# Side-chain replacements in a minibinder against a Paenibacillus cold shock domain-containing protein

Target, the Paenibacillus cold shock domain-containing protein (possibly one domain of it): MKTKGMVKWFSVKKGYGFVIGEDGQDAFVHWSNIKMDGFKALNDGVSVEYRLEPSDKGMIAKDITLVEEA

Starting minibinder, 87 residues: SMSALEKARLVRKLVKEGKVEDGLEVFDEVVDDVMGDMEAFINVATYYSDVRDLVKQIQNGEGDKEEKIKKALKITEDLEKYVKKLQ

Predicted complex (target, then binder):
Amino acid sequence: MKTKGMVKWFSVKKGYGFVIGEDGQDAFVHWSNIKMDGFKALNDGVSVEYRLEPSDKGMIAKDITLVEEA
Amino acid sequence: SMSALEKARLVRKLVKEGKVEDGLEVFDEVVDDVMGDMEAFINVATYYSDVRDLVKQIQNGEGDKEEKIKKALKITEDLEKYVKKLQ
């Protein structure tokens, strides 16, 4: 099931950041889970869709894609 | 150089003193120290992101500064406990 949200922040240098869903739930982003052309950075506030996975202390965002709407 | 636990204690001290930007900078180093362990990385990064939000709110003049410092301090206490368990 895909979740809609936006990029909270992302560090290209360190390869991680966070997204926040429409319900306010934060999720950890690792660069390896971003489904984009390889060099694109996730700018603050960019709309995304992703799959949530639970972890011991939080949520992980996987299969992250930019939301493209006409 | 300082261990991850020594850095976590410094983060707590700096936040308690209201030096929240300095605290966040040291916190970022704690994340770096644990990046090699994915479980620890995710957990510590989650604490980091919560404190980062509070620091940005303080910087933007959003809400009650002292309340946000108290929230950040509680997070840094949880960080220290977590990092101590890793040692």
């Amino acid at each position: 099931m895909k979740t809609k949200g936006m990029v909270k922040w992302f560090s290209v240098k360190k390869g991680y950041g966070f997204v926040i869903g429409e319900d306010g739930q934060d999720a950890f982003v690792h660069w390896s889970n971003i489904k984009m052309d390889g060099f694109k950075a996730l700018n603050d506030g960019v709309s995304v869709e992703y799959r949530l996975e639970p972890s011991d202390k939080g949520m992980i965002a996987k299969d992250i894609t930019l939301v493209e709407e006409a | 150089s300082m261990s991850a636990l020594e850095k976590a204690r410094l983060v707590r001290k700096l936040v308690k003193e209201g030096k929240v930007e300095d605290g966040l900078e040291v916190f970022d180093e704690v994340v770096d120290d644990v990046m090699g362990d994915m479980e620890a990385f995710i957990n510590v990064a989650t604490y980091y992101s919560d404190v980062r939000d509070l620091v940005k709110q303080i910087q933007n003049g959003e809400g009650d500064k002292e309340e946000k410092i108290k929230k950040a301090l509680k997070i840094t206490e949880d960080l220290e406990k977590y990092v101590k368990k890793l040692q």

The site lay across the target's strands, where W9, Y16, F18 and F28 formed an exposed aromatic patch. Around it were the strand residues K8, D26, H30 and I60, a loop carrying K14, and another running from S55 to G58.

In the starting design, binder helix 3 covered the patch with F41, I42, A45, Y48, S49 and R52. Helix 2 added V31 and M35 against target Y16, while its D28 and D32 formed salt bridges with target K14.

All structures and outcomes here came from computation, not experiment. Each mutant was built on the running best, initially the starting design, and compared with it.

## D28Y+D50Y

D28Y+D50Y ranked far worse. Binder D28 had paired with target K14, whereas D50 had sat near the like charge of target D26. The mutant could not be placed reliably on the target, so any relief of that repulsion may have been outweighed by the missing salt bridge or the bulk of the tyrosines.

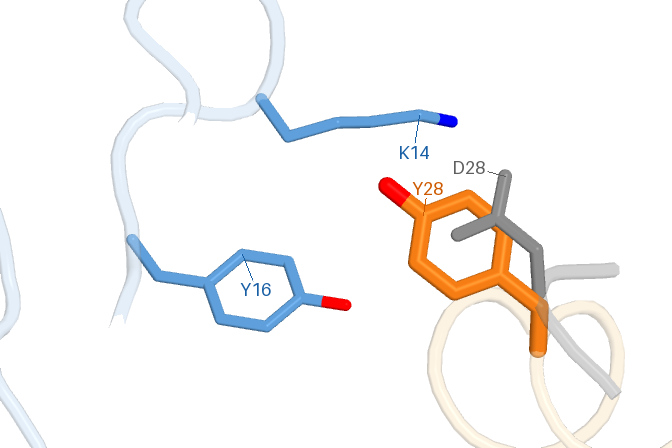
D28Y beside target K14 and Y16, with the old side chain gray, the new one orange and target residues blue. The close-ups each come from a single predicted structure, whose polar contacts are dashed; the discussion ignores those that don't recur across predictions.

## I42A+R52A

The predicted effect of I42A+R52A was strongly negative. Toward opposite ends of helix 3, I42 had rested on target F28 and I60, and R52 on target W9. No dependable binding mode emerged, plausibly because alanine was too short to cover those surfaces.

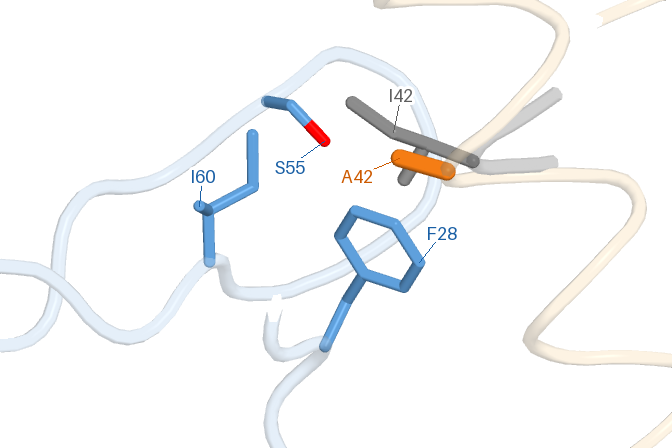
I42A with target F28, S55 and I60.

## D32P+R52M

D32P+R52M was a much poorer predicted binder. It removed an acid that had paired with target K14 and the arginine lying on target W9, and its placement was uncertain. Proline lacks a backbone NH and may have distorted helix 2, although its effect was not separated from the methionine's.

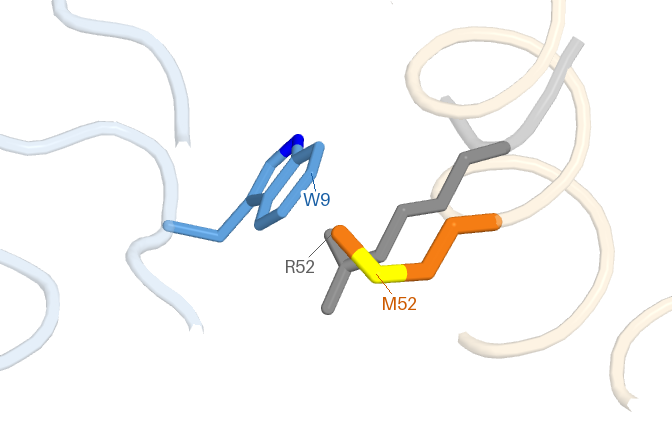
R52M next to target W9.

## I42T+T46I

I42T+T46I ranked better, and both replacements were carried forward. In helix 3, T42 kept the packing on target F28 and I60. T46 had only grazed target F18, but I46 settled against F18, K57 and G58, suggesting that a larger nonpolar side chain filled the space between strand and loop.

Elsewhere, binder N43 gained a hydrogen bond to target S55 and binder Y82 met target K57, while binder S49 lost its hydrogen bonds to target K8 and W9. Neither replacement could be credited alone.

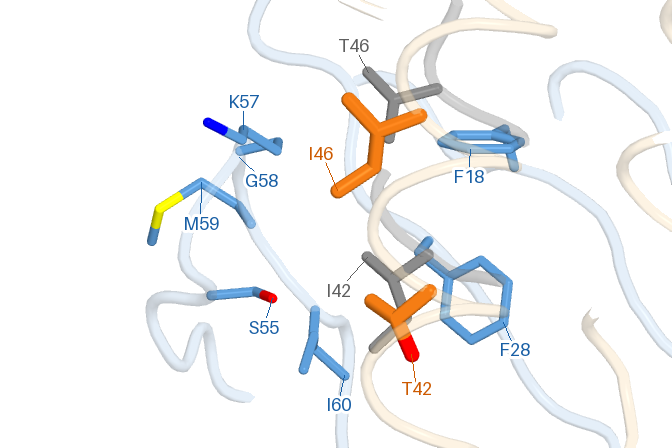
I42T+T46I among target F18, F28, K57, G58 and I60.

## F41R+R52K

A large predicted loss followed F41R+R52K. Binder F41 had packed against target Y16 and F28, and R52 against target W9. The mutant gave no trustworthy complex. Burying a charge among aromatic rings was probably costly, and lysine lacks the flat guanidinium group that arginine can lay on tryptophan.

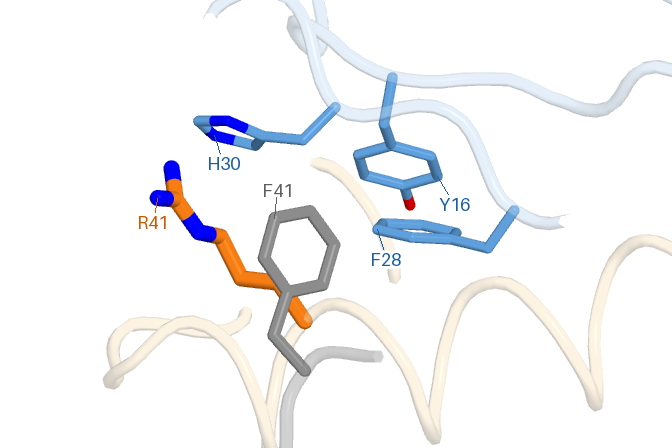
F41R with target Y16, F28 and H30.

## T42I+Y47R

T42I+Y47R was expected to reduce affinity. The restored I42 touched target F28 and K57 instead of F28 and I60. Binder Y47 had leaned on target K57, but R47 found no lasting partner, perhaps because the positive charges repelled. Binder E39 gained a salt bridge to that lysine, while N43 lost its hydrogen bonds to the loop and Y82 its packing there.

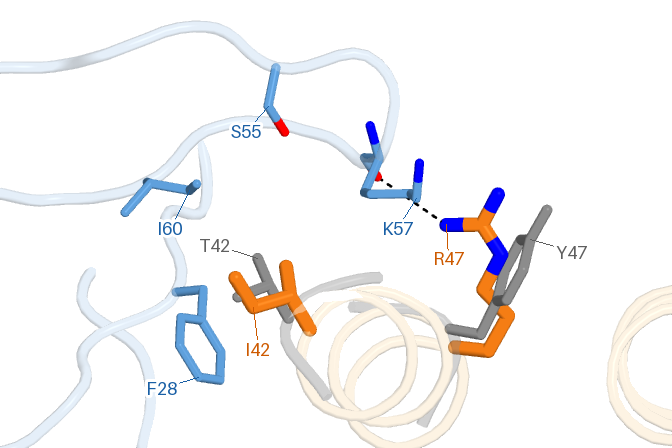
T42I+Y47R near target F28, K57 and I60.

## S49D+Y82R

S49D+Y82R ranked worse. D49 kept serine's contact with target F18 and added a salt bridge to target K8 and a hydrogen bond to W9. In helix 4, R82 traded tyrosine's packing on target K57 for a salt bridge with D56.

Each new charge also met a like one, however: target D26 for D49 and target K57 for R82. Together with the loss of binder N43's hydrogen bonds, that may have outweighed the new pairings.

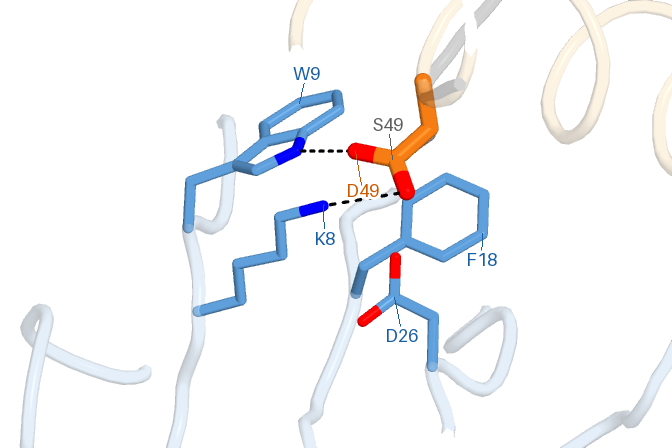
S49D among target K8, W9, F18 and D26.

## N43H+Y47Q

N43H+Y47Q was a poorer predicted binder. N43 had hydrogen-bonded to target S55 and the K57 backbone, whereas H43 merely rested against K57. Q47 did not keep tyrosine's contact with that lysine, and binder Y82 lost it too. A looser hold on the loop was the likely cost.

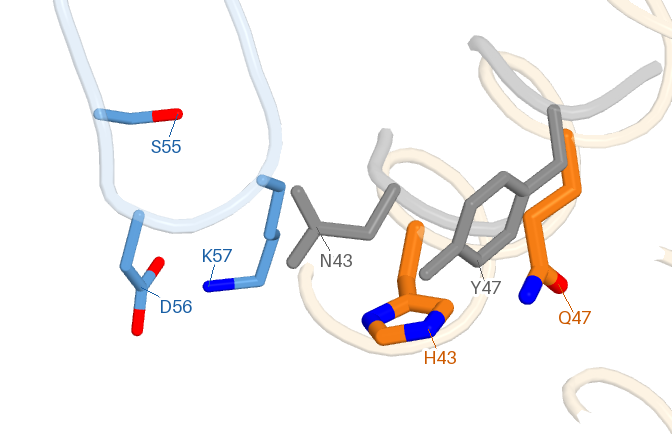
N43H+Y47Q beside target S55, D56 and K57.

## D28L+V31F

D28L+V31F was expected to reduce affinity sharply. In helix 2, D28 had paired with target K14 and V31 had touched target Y16. The new contacts could not be established, but leucine cannot form a salt bridge, and phenylalanine may have been too large for valine's space.

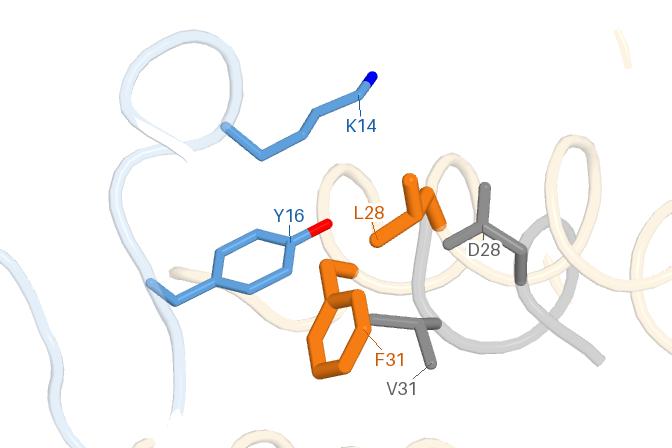
D28L+V31F with target K14 and Y16.

## D28Y+S49W

With D28Y+S49W, the design ranked far worse. The acid facing target K14 was again removed, and the small serine on target F18 became the bulkiest residue available. Crowding was a reasonable suspicion, though there was no reliable complex to confirm it.

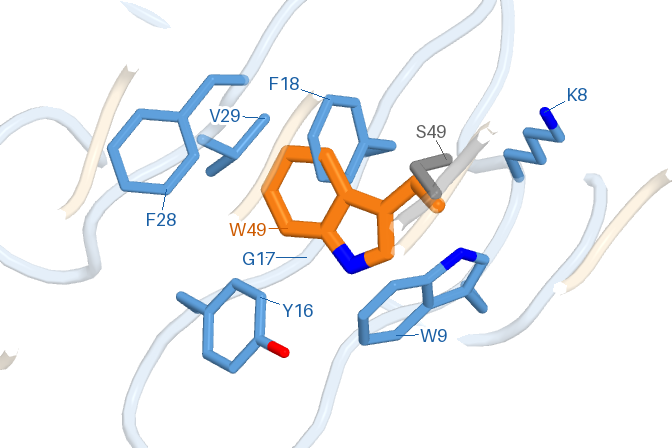
S49W laid onto the earlier design's pose, near target K8, W9, Y16 and F18.

## Y47D+Y82H

Y47D+Y82H brought a large predicted loss. Both binder tyrosines, from helices 3 and 4, had packed against target K57, and the mutant had no well-defined position. Their broad rings may have suited the lysine's hydrocarbon stem better than a short acid and a smaller, more polar ring did.

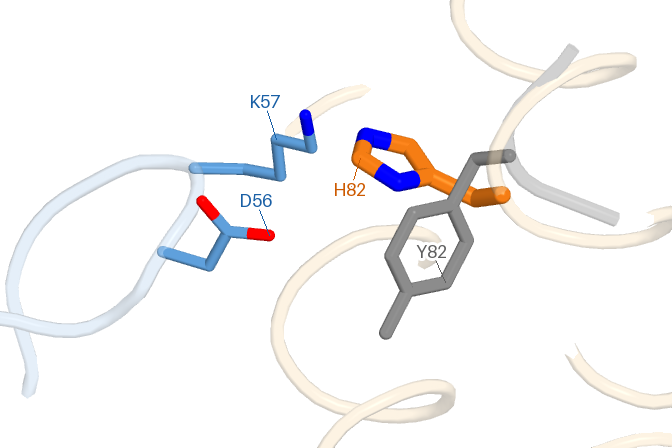
Y82H overlaid on the earlier design's pose, with target D56 and K57.

## M38V+S49I

M38V+S49I was a far poorer predicted binder. M38 had reached target H30 and S49 had touched target F18, but where the new side chains sat remained unclear. Both branch at the beta carbon, which may have fitted helix 3 poorly, and valine also lacks methionine's reach.

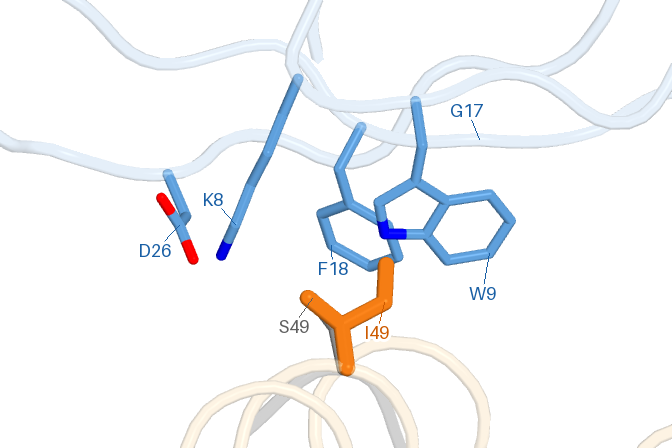
S49I placed on the earlier design's pose, near target K8, W9, F18 and D26.

## D32N+Y48F

For D32N+Y48F, the predicted effect was strongly negative. Neutral N32 hardly reached target K14, where D32 had formed a salt bridge. F48 gave up tyrosine's packing on target W9 and only brushed Y16, and binder N43 lost its hydrogen bonds to the loop. These conservative replacements apparently loosened several parts of the interface at once.

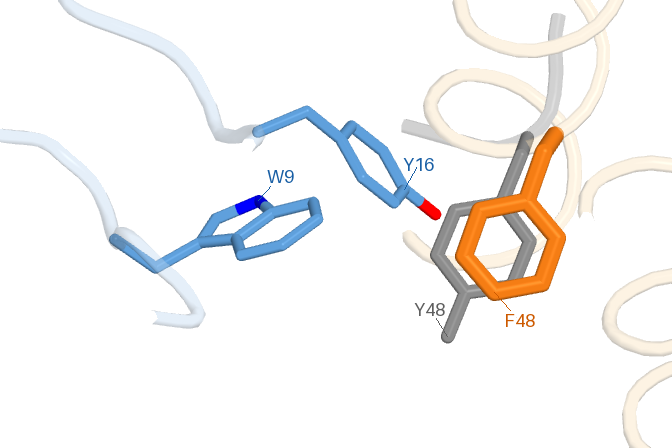
Y48F with target W9 and Y16.

## M38L+S49T

M38L+S49T ranked far worse. The binder residues on target H30 and F18 changed only modestly, yet no convincing complex resulted. Added branching may have been awkward at either position, but there were no reliable contacts to show which.

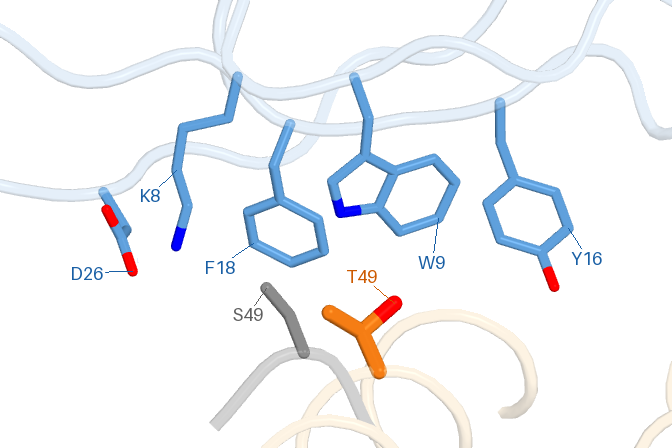
S49T among target K8, W9, Y16, F18 and D26.

## Y48N+S49T

Y48N+S49T was expected to reduce affinity greatly. It removed the ring that had lain on target W9 and added a methyl group to the residue on target F18, leaving the binding mode unresolved. S49T was shared with the previous mutant, which made it a suspect without isolating it.

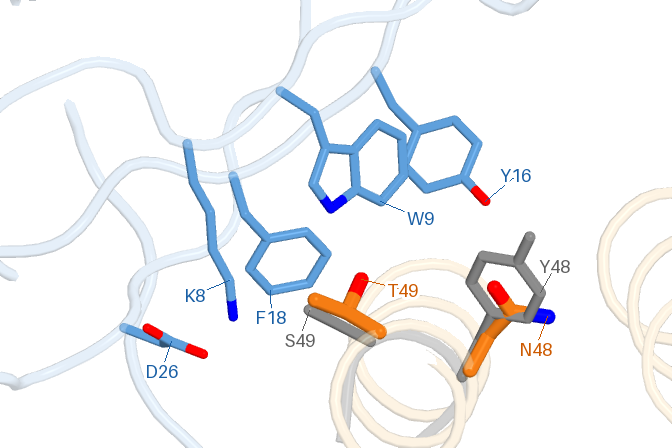
Y48N+S49T laid onto the earlier design's pose, near target W9, Y16 and F18.

## F41L+N43R

F41L+N43R gave a predicted loss. L41 held on to target F28 but lost phenylalanine's contact with Y16. R43 exchanged the hydrogen bonds to target S55 and the K57 backbone for a salt bridge with D56. Target K57 now met binder E39 and T42 instead of Y47 and Y82. As before, new charge pairs did not appear to repay lost packing and hydrogen bonds.

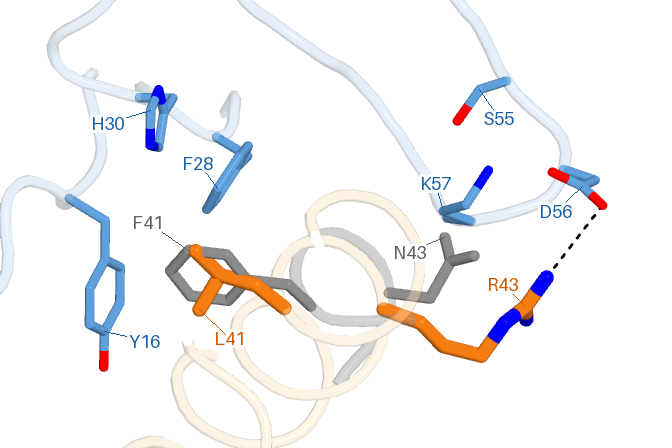
F41L+N43R with target Y16, F28, S55, D56 and K57.

## F41Y+Y47F

F41Y+Y47F was a much poorer predicted binder. Y41 still lay on target Y16 and F28, touched H30 and added a hydrogen bond to the K14 backbone. F47 stayed on target K57, as the tyrosine had. Binder M35 lost its contact with target Y16, but the contacts did not explain so large a drop.

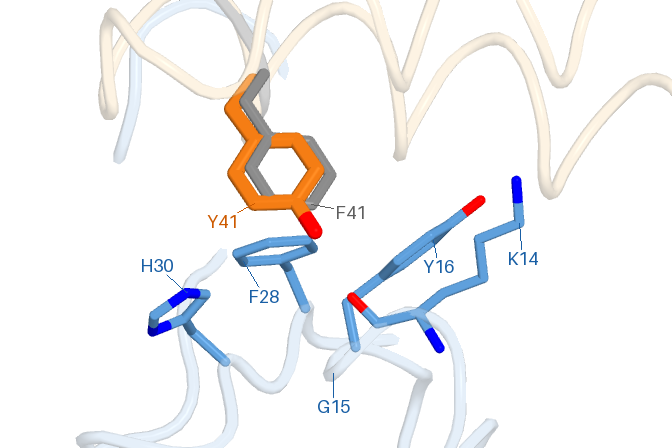
F41Y among target K14, Y16, F28 and H30.

## F27M+S49N

F27M+S49N was expected to enhance affinity and became the running best. Position 27, in helix 2, made no consistent target contact before or after. N49 kept serine's packing on target F18 and added hydrogen bonds to target K8, W9 and D26.

A neutral amide both donates and accepts hydrogen bonds, which probably suited this mixed-charge spot better than aspartate had. An indirect contribution from M27 could not be excluded.

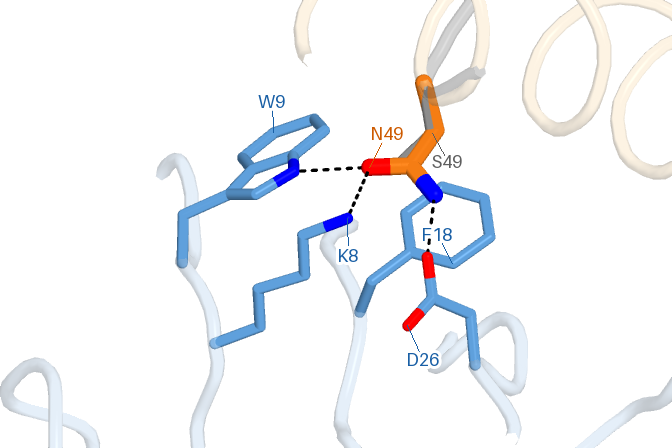
S49N with target K8, W9, F18 and D26.

## Y47W+Y48R

The predicted effect of Y47W+Y48R was negative. W47 retained the contact with target K57, but R48 only skimmed target W9 and Y16, where tyrosine had packed on W9. Binder Y82's packing and N43's backbone hydrogen bond, both with target K57, also disappeared, possibly because the larger ring disturbed the fit at the loop.

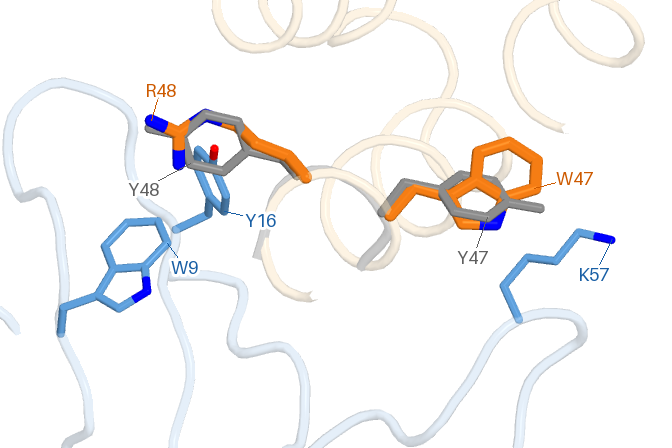
Y47W+Y48R beside target W9, Y16 and K57.

## The resulting design and what the target wants

The overall best carried F27M+I42T+T46I+S49N. It ranked far better than the start, and its interface was predicted with confidence.

Final sequence: SMSALEKARLVRKLVKEGKVEDGLEVMDEVVDDVMGDMEAFTNVAIYYNDVRDLVKQIQNGEGDKEEKIKKALKITEDLEKYVKKLQ

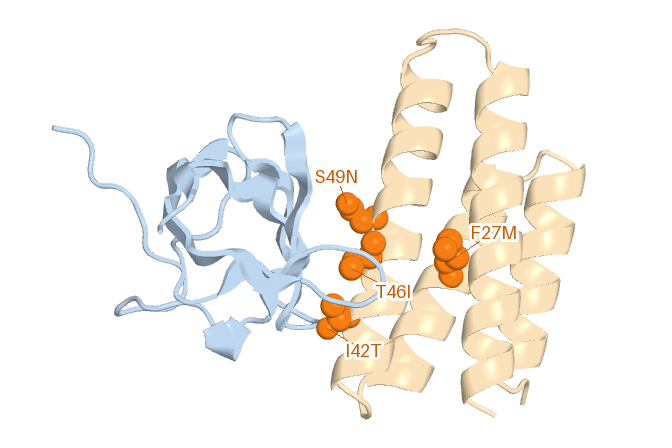
The whole final complex, with the target pale blue, the binder pale orange and side chains that differ from the start as orange spheres.

Because replacements came in pairs, the preferences at single positions remained inferences. Over the target's aromatic patch, the predictions favored close, largely nonpolar packing from helix 3. That meant phenylalanine at binder position 41, compact T42 and A45, and isoleucine at 46, flanked by M38 on target H30 and by Y48 and R52 on target W9.

At the rim, they favored acids at binder positions 28 and 32, facing target K14, and tyrosines at 47 and 82 against target K57. Asparagine suited the spots where the target mixed positive and negative charges: position 43 by the S55–G58 loop, and position 49 by target K8, W9 and D26.

The predictions argued against proline in helix 2, removing its acids at 28 and 32, trimming the side chains over the patch, and putting bulky or beta-branched residues at 49. They also disfavored trading aromatic packing or neutral hydrogen bonds for charges, even when a new salt bridge formed.